# Editing an antibody against a DUF2251 protein

The target is a DUF2251 domain-containing protein from Bacteroidota.

Target sequence: MKMYIYEEEIFYPGKDIFIDSTADNENAVVFEDNEETGYFYAVERSDGLEILDALHIYNVKNIVDKDKPSTLKILWSEDESIALLSINDYYHAHFDFKSKAGYCRTGFPENGSWAKVKERELTDDLLESISKK

Starting antibody Fv, numbered sequentially along each chain: VH: EVQLVESGGGLVKPGGSLKLSCAASGFTFDLYAMSWVRQTPEKRLEWVAMIYRKGKSKYYPDSVKGRFTISRDNAKNTLYLQMSSLRSEDTAMYYCAREHGSRGFDYWGQGTLVTVSS VL: DIQMTQSPASQSASLGESVTITCLASQTVLKYLAWYQQKPGKSPQLLIYAISKRADGVPSRFSGSGSGTKFSFKISSLQAEDFVSYYCQQFLFFPYTFGGGTKLEIK

The two are predicted to dock like this:
Amino acid sequence: MKMYIYEEEIFYPGKDIFIDSTADNENAVVFEDNEETGYFYAVERSDGLEILDALHIYNVKNIVDKDKPSTLKILWSEDESIALLSINDYYHAHFDFKSKAGYCRTGFPENGSWAKVKERELTDDLLESISKK
Amino acid sequence: EVQLVESGGGLVKPGGSLKLSCAASGFTFDLYAMSWVRQTPEKRLEWVAMIYRKGKSKYYPDSVKGRFTISRDNAKNTLYLQMSSLRSEDTAMYYCAREHGSRGFDYWGQGTLVTVSS
Amino acid sequence: DIQMTQSPASQSASLGESVTITCLASQTVLKYLAWYQQKPGKSPQLLIYAISKRADGVPSRFSGSGSGTKFSFKISSLQAEDFVSYYCQQFLFFPYTFGGGTKLEIK
């Protein structure tokens, strides 16, 4: 499955940032760094913004090189059913809007409000299976 | 350099029709949602239409819904607004605006004037 | 529809003073709030987005703040070119809506 870059931004972890990406089928995601924590959300935008699922990406206190710029990308599959978050060309999280599931490298939080999945960890095997779809 | 250039404005009678165009250059057009925003003679800004990057999803306020149609031709880097059943309250300067999702309208054209008068 | 109540409608001030313009949203708009400047005979230009972020090339004397439903836009040390019109906008909810505008006039 090919992924297409919809958003690309330069940012610094710990500097307040809020980046939204809405696909044509109205599937939508948001990346937020609130100065303490980086999150990736699946959202519903038809009536404002409702958080469907939330994935932990990083704690700012754990970032070593905060003064170096980072490149954030939000990518979508061609059918806009899958969104991927990349930071410095490393995949941190993905949402699958068909299965209503989210995965991130930390695996937190364990239970999403969108769909209850037993394992939330984004693994390289999962990423490989997405590319083959 | 990002440029947006509107055209197609003019004088039209109530009940008439008009099609506006916006020529875009200096950026990858099909990566951005686009909007039309109008400014009334009283200087109020009113959003009137939005179209997503592939042109599948479109939004309108109730004041123009059913009368205005936004469209885009990504091969020609052009945004359109088809206006019909025009009313005197549609008299405004019409701006083409590039939407950056988290930043609102980061670039605007210079506008094209539409006057609806008997 | 979200009402954006912008105040004041007009404001007089002197060079070097500071002014604050307020927008009240009829419900929370999160970070989907922007401020625009419009010079006479020109189109609006983005100054502030995401409540407090300056667009590229915007001088540091322009700032935004607020949360929830109440937002402020401040110009410190007014310059002659700043005596123009300003608008707030929410873009969380359709229809997108603007404040009524503020015309800043030199005293």

All structures and binding outcomes here are computed predictions, and none has been checked by experiment.

## Round 1: heavy D30R

Problem: Heavy D30, in CDR-H1, has no stable contact with the target. What does reversing its charge with D30R do?

Solution: Computed binding is about level, and the starting design remains the parent. The arginine finds no lasting partner either, probably because it sits too far from the target.

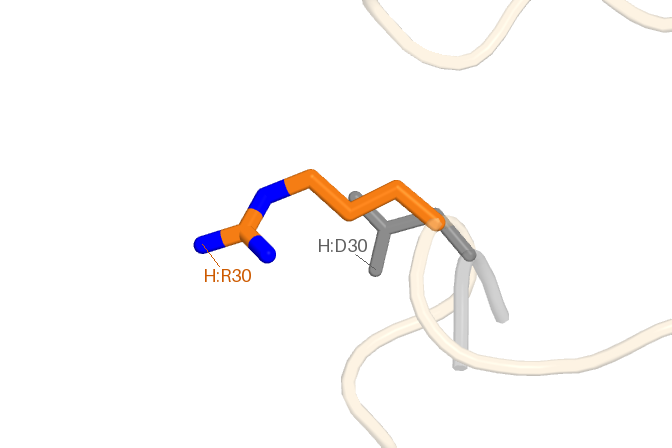
Heavy D30R, with the old side chain gray and the new one orange; target residues, blue in close-ups, are too distant to appear. Dashes in these pictures mark polar contacts in a single prediction; a bond that most other predictions lack is treated as absent in the text.

## Round 2: light F91Y + F93L

Problem: In CDR-L3, the backbone of light F91 hydrogen-bonds to target R45, while light F93 rests against target D47 and G48. How does F91Y + F93L compare?

Solution: The pair scores below the parent and is dropped. Light L93 keeps the same neighbours, but light Y91 only grazes target R45. The missing hydrogen bond may explain the loss, though neither edit is tested alone.

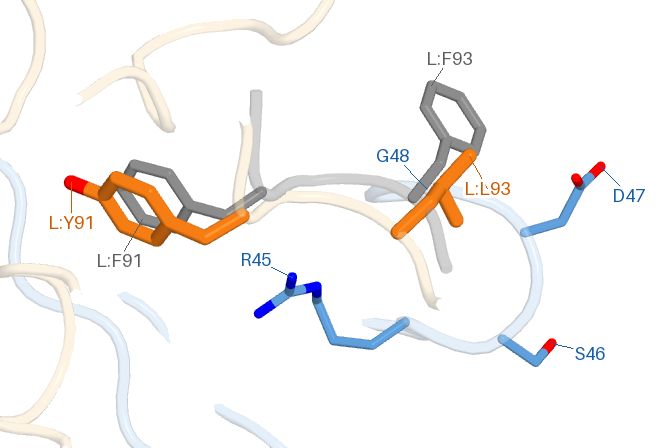
Light F91Y + F93L beside target R45, S46, D47 and G48.

## Round 3: light Y32L

Problem: Light Y32, in CDR-L1, nestles among target F18, D20, R45 and L49 and hydrogen-bonds to D20. What happens with Y32L?

Solution: Computed binding goes down sharply, so the parent stays. The complex cannot be modelled reliably, leaving no new contacts to read. Leucine lacks both the ring and the hydroxyl that seem to suit this partly greasy, partly charged patch.

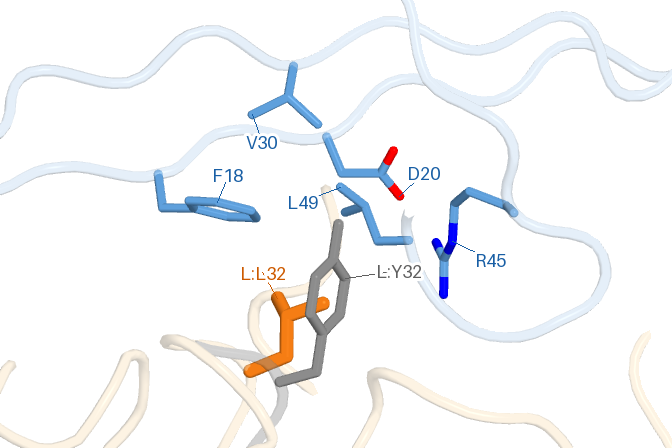
Light Y32L with target F18, D20, V30, R45 and L49.

## Round 4: light L92D

Problem: Light L92, in CDR-L3, lies against target G48 and L49, and its backbone hydrogen-bonds to target R45. How does L92D fare?

Solution: It brings a large predicted loss and is discarded. The antibody's placement becomes uncertain. Plausibly, a charged aspartate is costly to bury against this nonpolar stretch of loop.

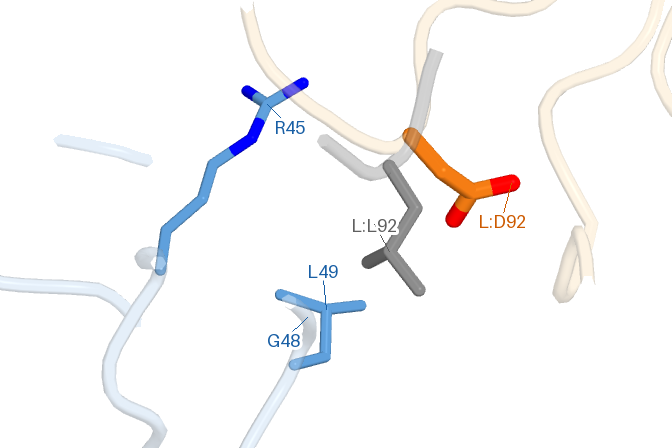
Light L92D near target R45, G48 and L49.

## Round 5: heavy R53W

Problem: Heavy R53, in CDR-H2, leans on target Y6. What comes of installing a large aromatic ring with R53W?

Solution: The variant scores below the parent, which stands. Tryptophan touches target Y6 and A23 and adds a backbone hydrogen bond to target D24. However, heavy K56 loses its own backbone bond and packing with D24, suggesting that the bulky ring unsettles the loop.

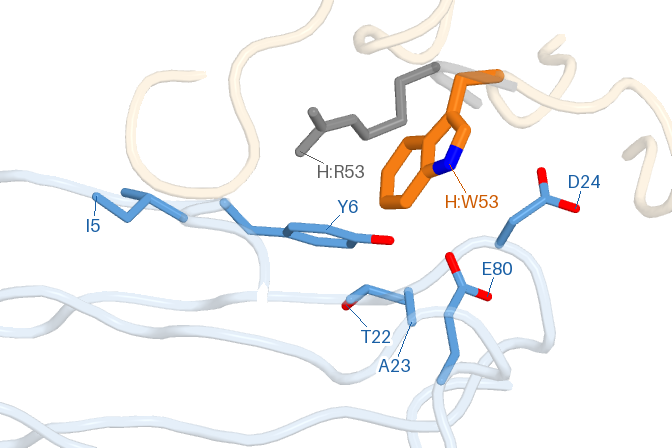
Heavy R53W among target Y6, A23, D24 and E80.

## Round 6: heavy Y52I + G55D

Problem: Also in CDR-H2, heavy Y52 touches target T22, and the backbone of heavy G55 hydrogen-bonds to target D24. What is the effect of Y52I + G55D?

Solution: The predicted loss is large, and neither edit is kept. Heavy I52 meets target D24, while heavy D55 has no lasting contact. Heavy K54 loses its links to target E78 and E80, and heavy K56 its backbone bond to D24. Replacing a flexible glycine with an acid near another acid could distort the loop, but the isoleucine may share the blame.

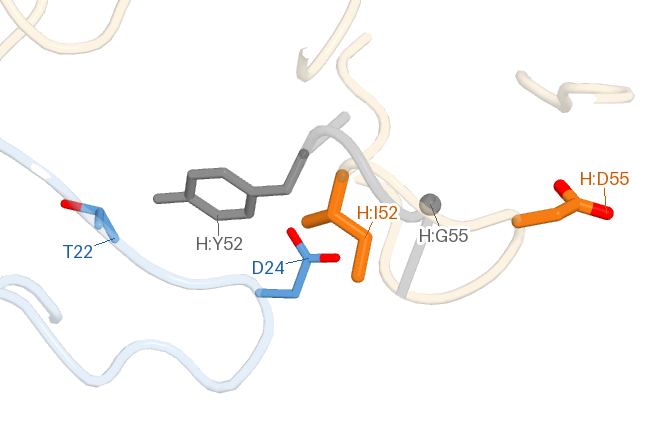
Heavy Y52I + G55D with target T22 and D24.

## Round 7: heavy Y52M + R53W

Problem: Heavy Y52 and R53 sit against target T22 and Y6, respectively. How does the interface respond to Y52M + R53W?

Solution: The pair scores far below the parent and is set aside. No dependable bound structure emerges, so contacts cannot explain the result. Since R53W alone costs less, methionine appears to add to the damage, at least beside tryptophan.

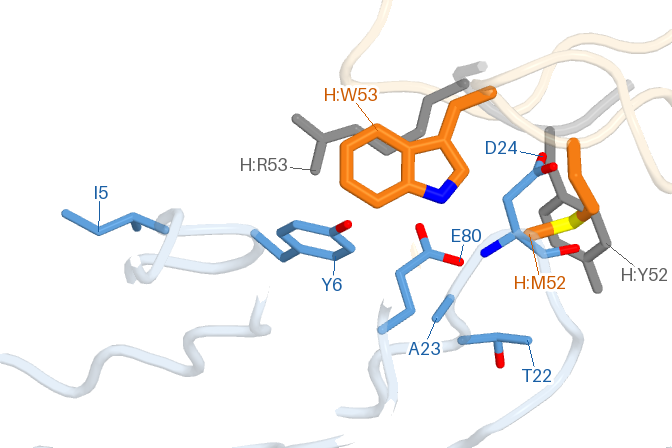
Heavy Y52M + R53W near target Y6, T22, A23 and D24.

## Round 8: heavy R53N

Problem: The long side chain of heavy R53 reaches target Y6. What does R53N, a switch to a short, neutral amide, change?

Solution: Computed binding goes up, and this variant becomes the parent. Heavy N53 hydrogen-bonds to target E80 and the backbone of target D24. Heavy L31 now covers target Y6, heavy Y52 touches target E26, and heavy K54 settles against E80, although heavy K56 stops packing with D24. A compact polar residue seems to fit here, and unlike tryptophan it preserves the K56 backbone bond.

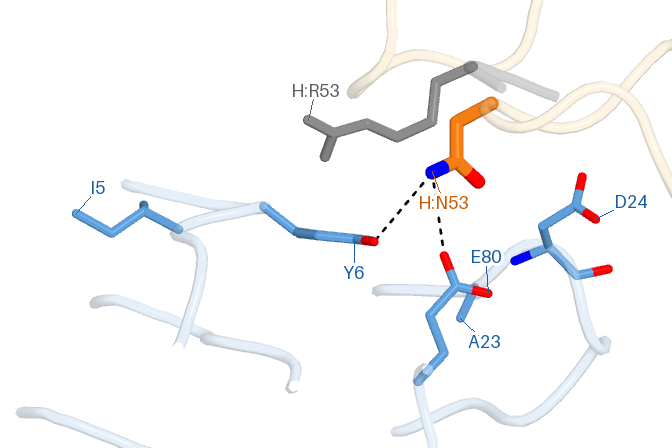
Heavy R53N with target Y6, A23, D24 and E80.

## Round 9: heavy S57T + H100R

Problem: Heavy S57, in CDR-H2, hydrogen-bonds to the backbone of target D24 and touches target E26. Heavy H100, in CDR-H3, only brushes target E7 and E9. Where does S57T + H100R land?

Solution: It scores above the parent, and both edits carry forward. Heavy T57 retains serine's contacts, while heavy Y52 slips off target E26. Heavy R100 forms salt bridges with target E7 and E9 and hydrogen-bonds to the backbone of target E8. A long, positive side chain reaching this acidic strand is the likely explanation, but the two edits' shares cannot be separated.

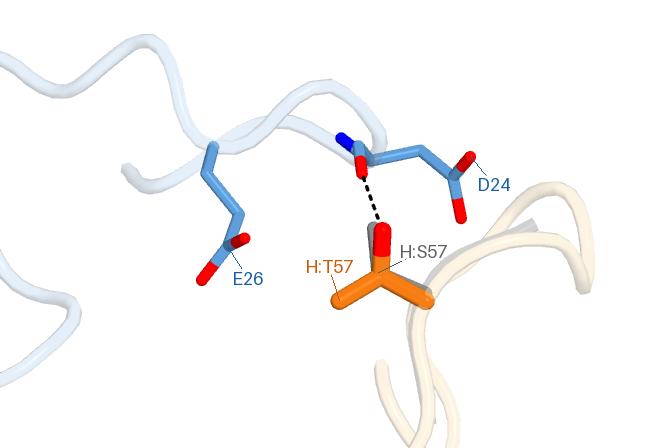
Heavy S57T beside target D24 and E26.

## Round 10: light K31R + Y32R

Problem: In CDR-L1, light K31 forms a salt bridge with target D16 and touches target F18. Light Y32 spans target F18, D20, R45 and L49. What follows from K31R + Y32R?

Solution: Computed binding goes down steeply, leaving the parent in place. Light R31 preserves lysine's contacts, and heavy Y52 regains target E26. Light R32 forms a salt bridge with target D20, but gives up the wider packing and approaches the positive target R45. That trade probably accounts for the loss, though K31R is not tested separately.

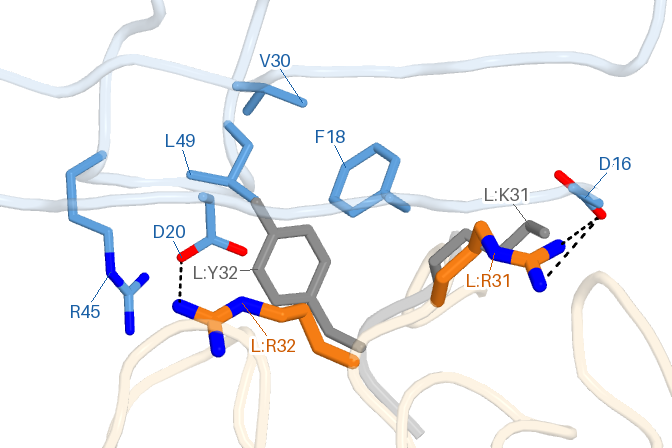
Light K31R + Y32R with target D16, F18, D20, R45 and L49.

## Round 11: light F93Y

Problem: The ring of light F93 lies over target D47 and G48. What does an added hydroxyl, F93Y, do?

Solution: The variant roughly ties with the parent and is not adopted. Tyrosine covers the same residues, and its hydroxyl apparently finds nothing useful to bond with.

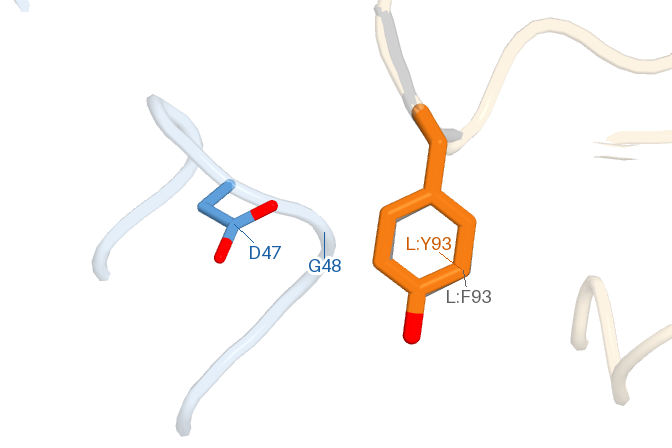
Light F93Y next to target D47 and G48.

## Round 12: heavy Y52R

Problem: In the current parent, heavy Y52 rests on target T22 and D24. How does Y52R perform?

Solution: The result is a predicted gain and a new parent. Arginine keeps both contacts and adds packing and a salt bridge with target E26. Its long stem probably stands in for the ring, while its tip supplies a charge that tyrosine, isoleucine and methionine lack.

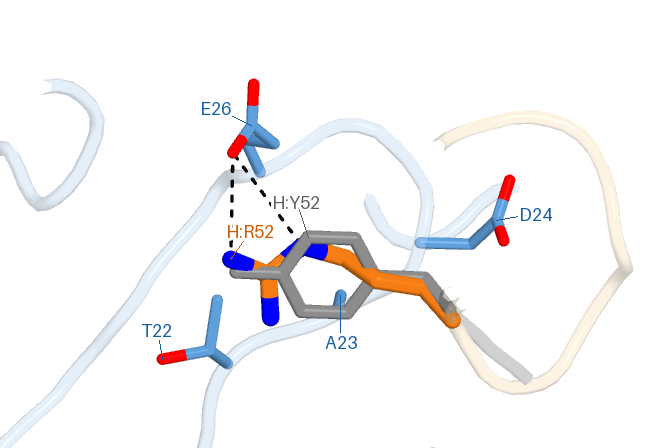
Heavy Y52R among target T22, A23, D24 and E26.

## Round 13: heavy R103Y

Problem: Heavy R103, in CDR-H3, forms a salt bridge with target E9. What happens when R103Y makes this position neutral and aromatic?

Solution: Computed binding hardly moves, so the parent keeps its arginine. Tyrosine lies against target E9 and hydrogen-bonds to it, and heavy S102 gains a bond to the backbone of target D20. These contacts may offset the lost salt bridge.

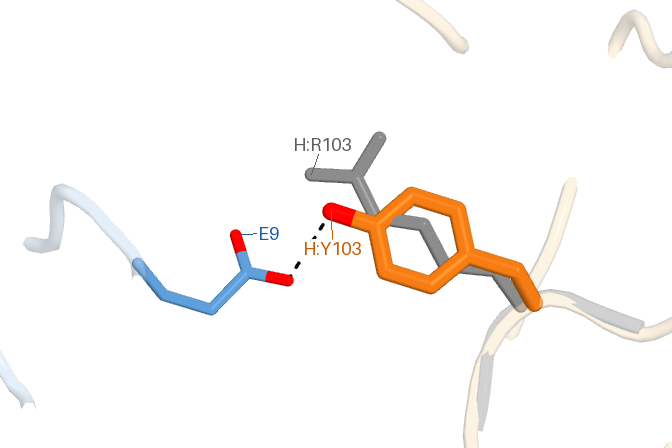
Heavy R103Y with target E9.

## Round 14: heavy G55N + light Y32N

Problem: Heavy G55 bonds to target D24 through its backbone. Light Y32 contacts target F18, R45 and L49 and hydrogen-bonds to target D20. How does heavy G55N + light Y32N compare?

Solution: A large predicted loss rules the pair out. Light N32 retains only the hydrogen bond to target D20, and heavy N55 has no stable contact. Heavy T57 gains a bond to target D24, but heavy N53 and K56 lose theirs, and N53 also releases target E80. Lost aromatic packing and a disturbed CDR-H2 could each contribute.

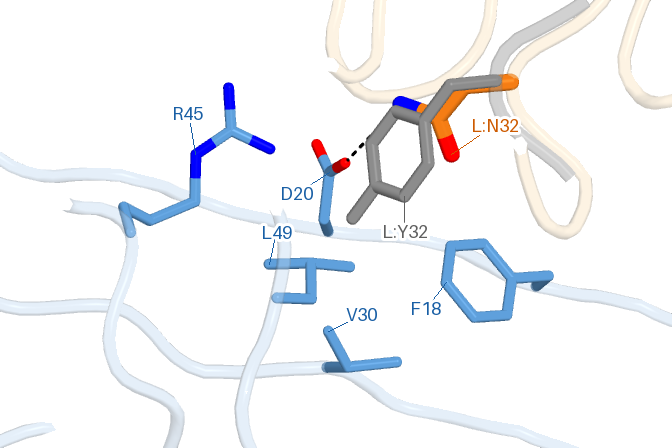
Light Y32N near target F18, D20, R45 and L49.

## The final design

The best design carries heavy Y52R + R53N + S57T + H100R, with the light chain unchanged. Its computed binding is far above that of the start, and its interface is modelled with confidence.

Final sequence: VH: EVQLVESGGGLVKPGGSLKLSCAASGFTFDLYAMSWVRQTPEKRLEWVAMIRNKGKTKYYPDSVKGRFTISRDNAKNTLYLQMSSLRSEDTAMYYCARERGSRGFDYWGQGTLVTVSS VL: DIQMTQSPASQSASLGESVTITCLASQTVLKYLAWYQQKPGKSPQLLIYAISKRADGVPSRFSGSGSGTKFSFKISSLQAEDFVSYYCQQFLFFPYTFGGGTKLEIK

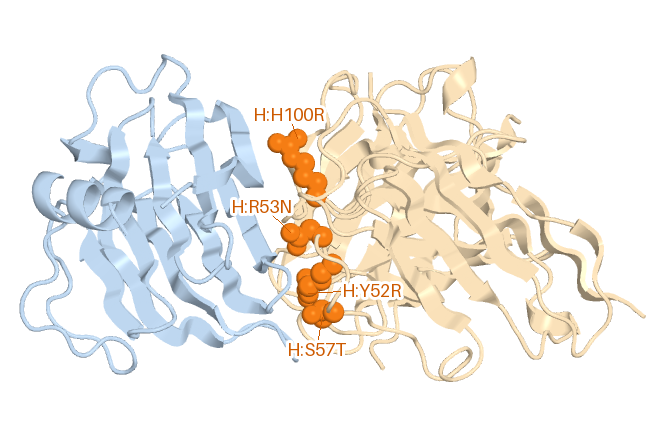
The final complex, with the target pale blue, the binder pale orange and the changed side chains as orange spheres.

## What this target wants

On the heavy chain, the predictions favor long, positive side chains facing the target's acids: R52 at target E26, K54 at target E80, and R100, introduced together with T57, at target E7 and E9. Heavy 103 accepts arginine or tyrosine. Around target D24, they favor a CDR-H2 rich in backbone hydrogen bonds, with a small polar residue at heavy 53 and probably glycine at heavy 55.

On the light chain, they favor preserving the packing: tyrosine at 32, a hydrophobic leucine at 92, and phenylalanine or tyrosine at 93, along with the backbone bonds from light 91 and 92 to target R45.

The predictions argue against tryptophan at heavy 53, an acid at light 92, and giving up the ring at light 32. A new salt bridge appears most useful where the existing packing survives and no like charge sits nearby.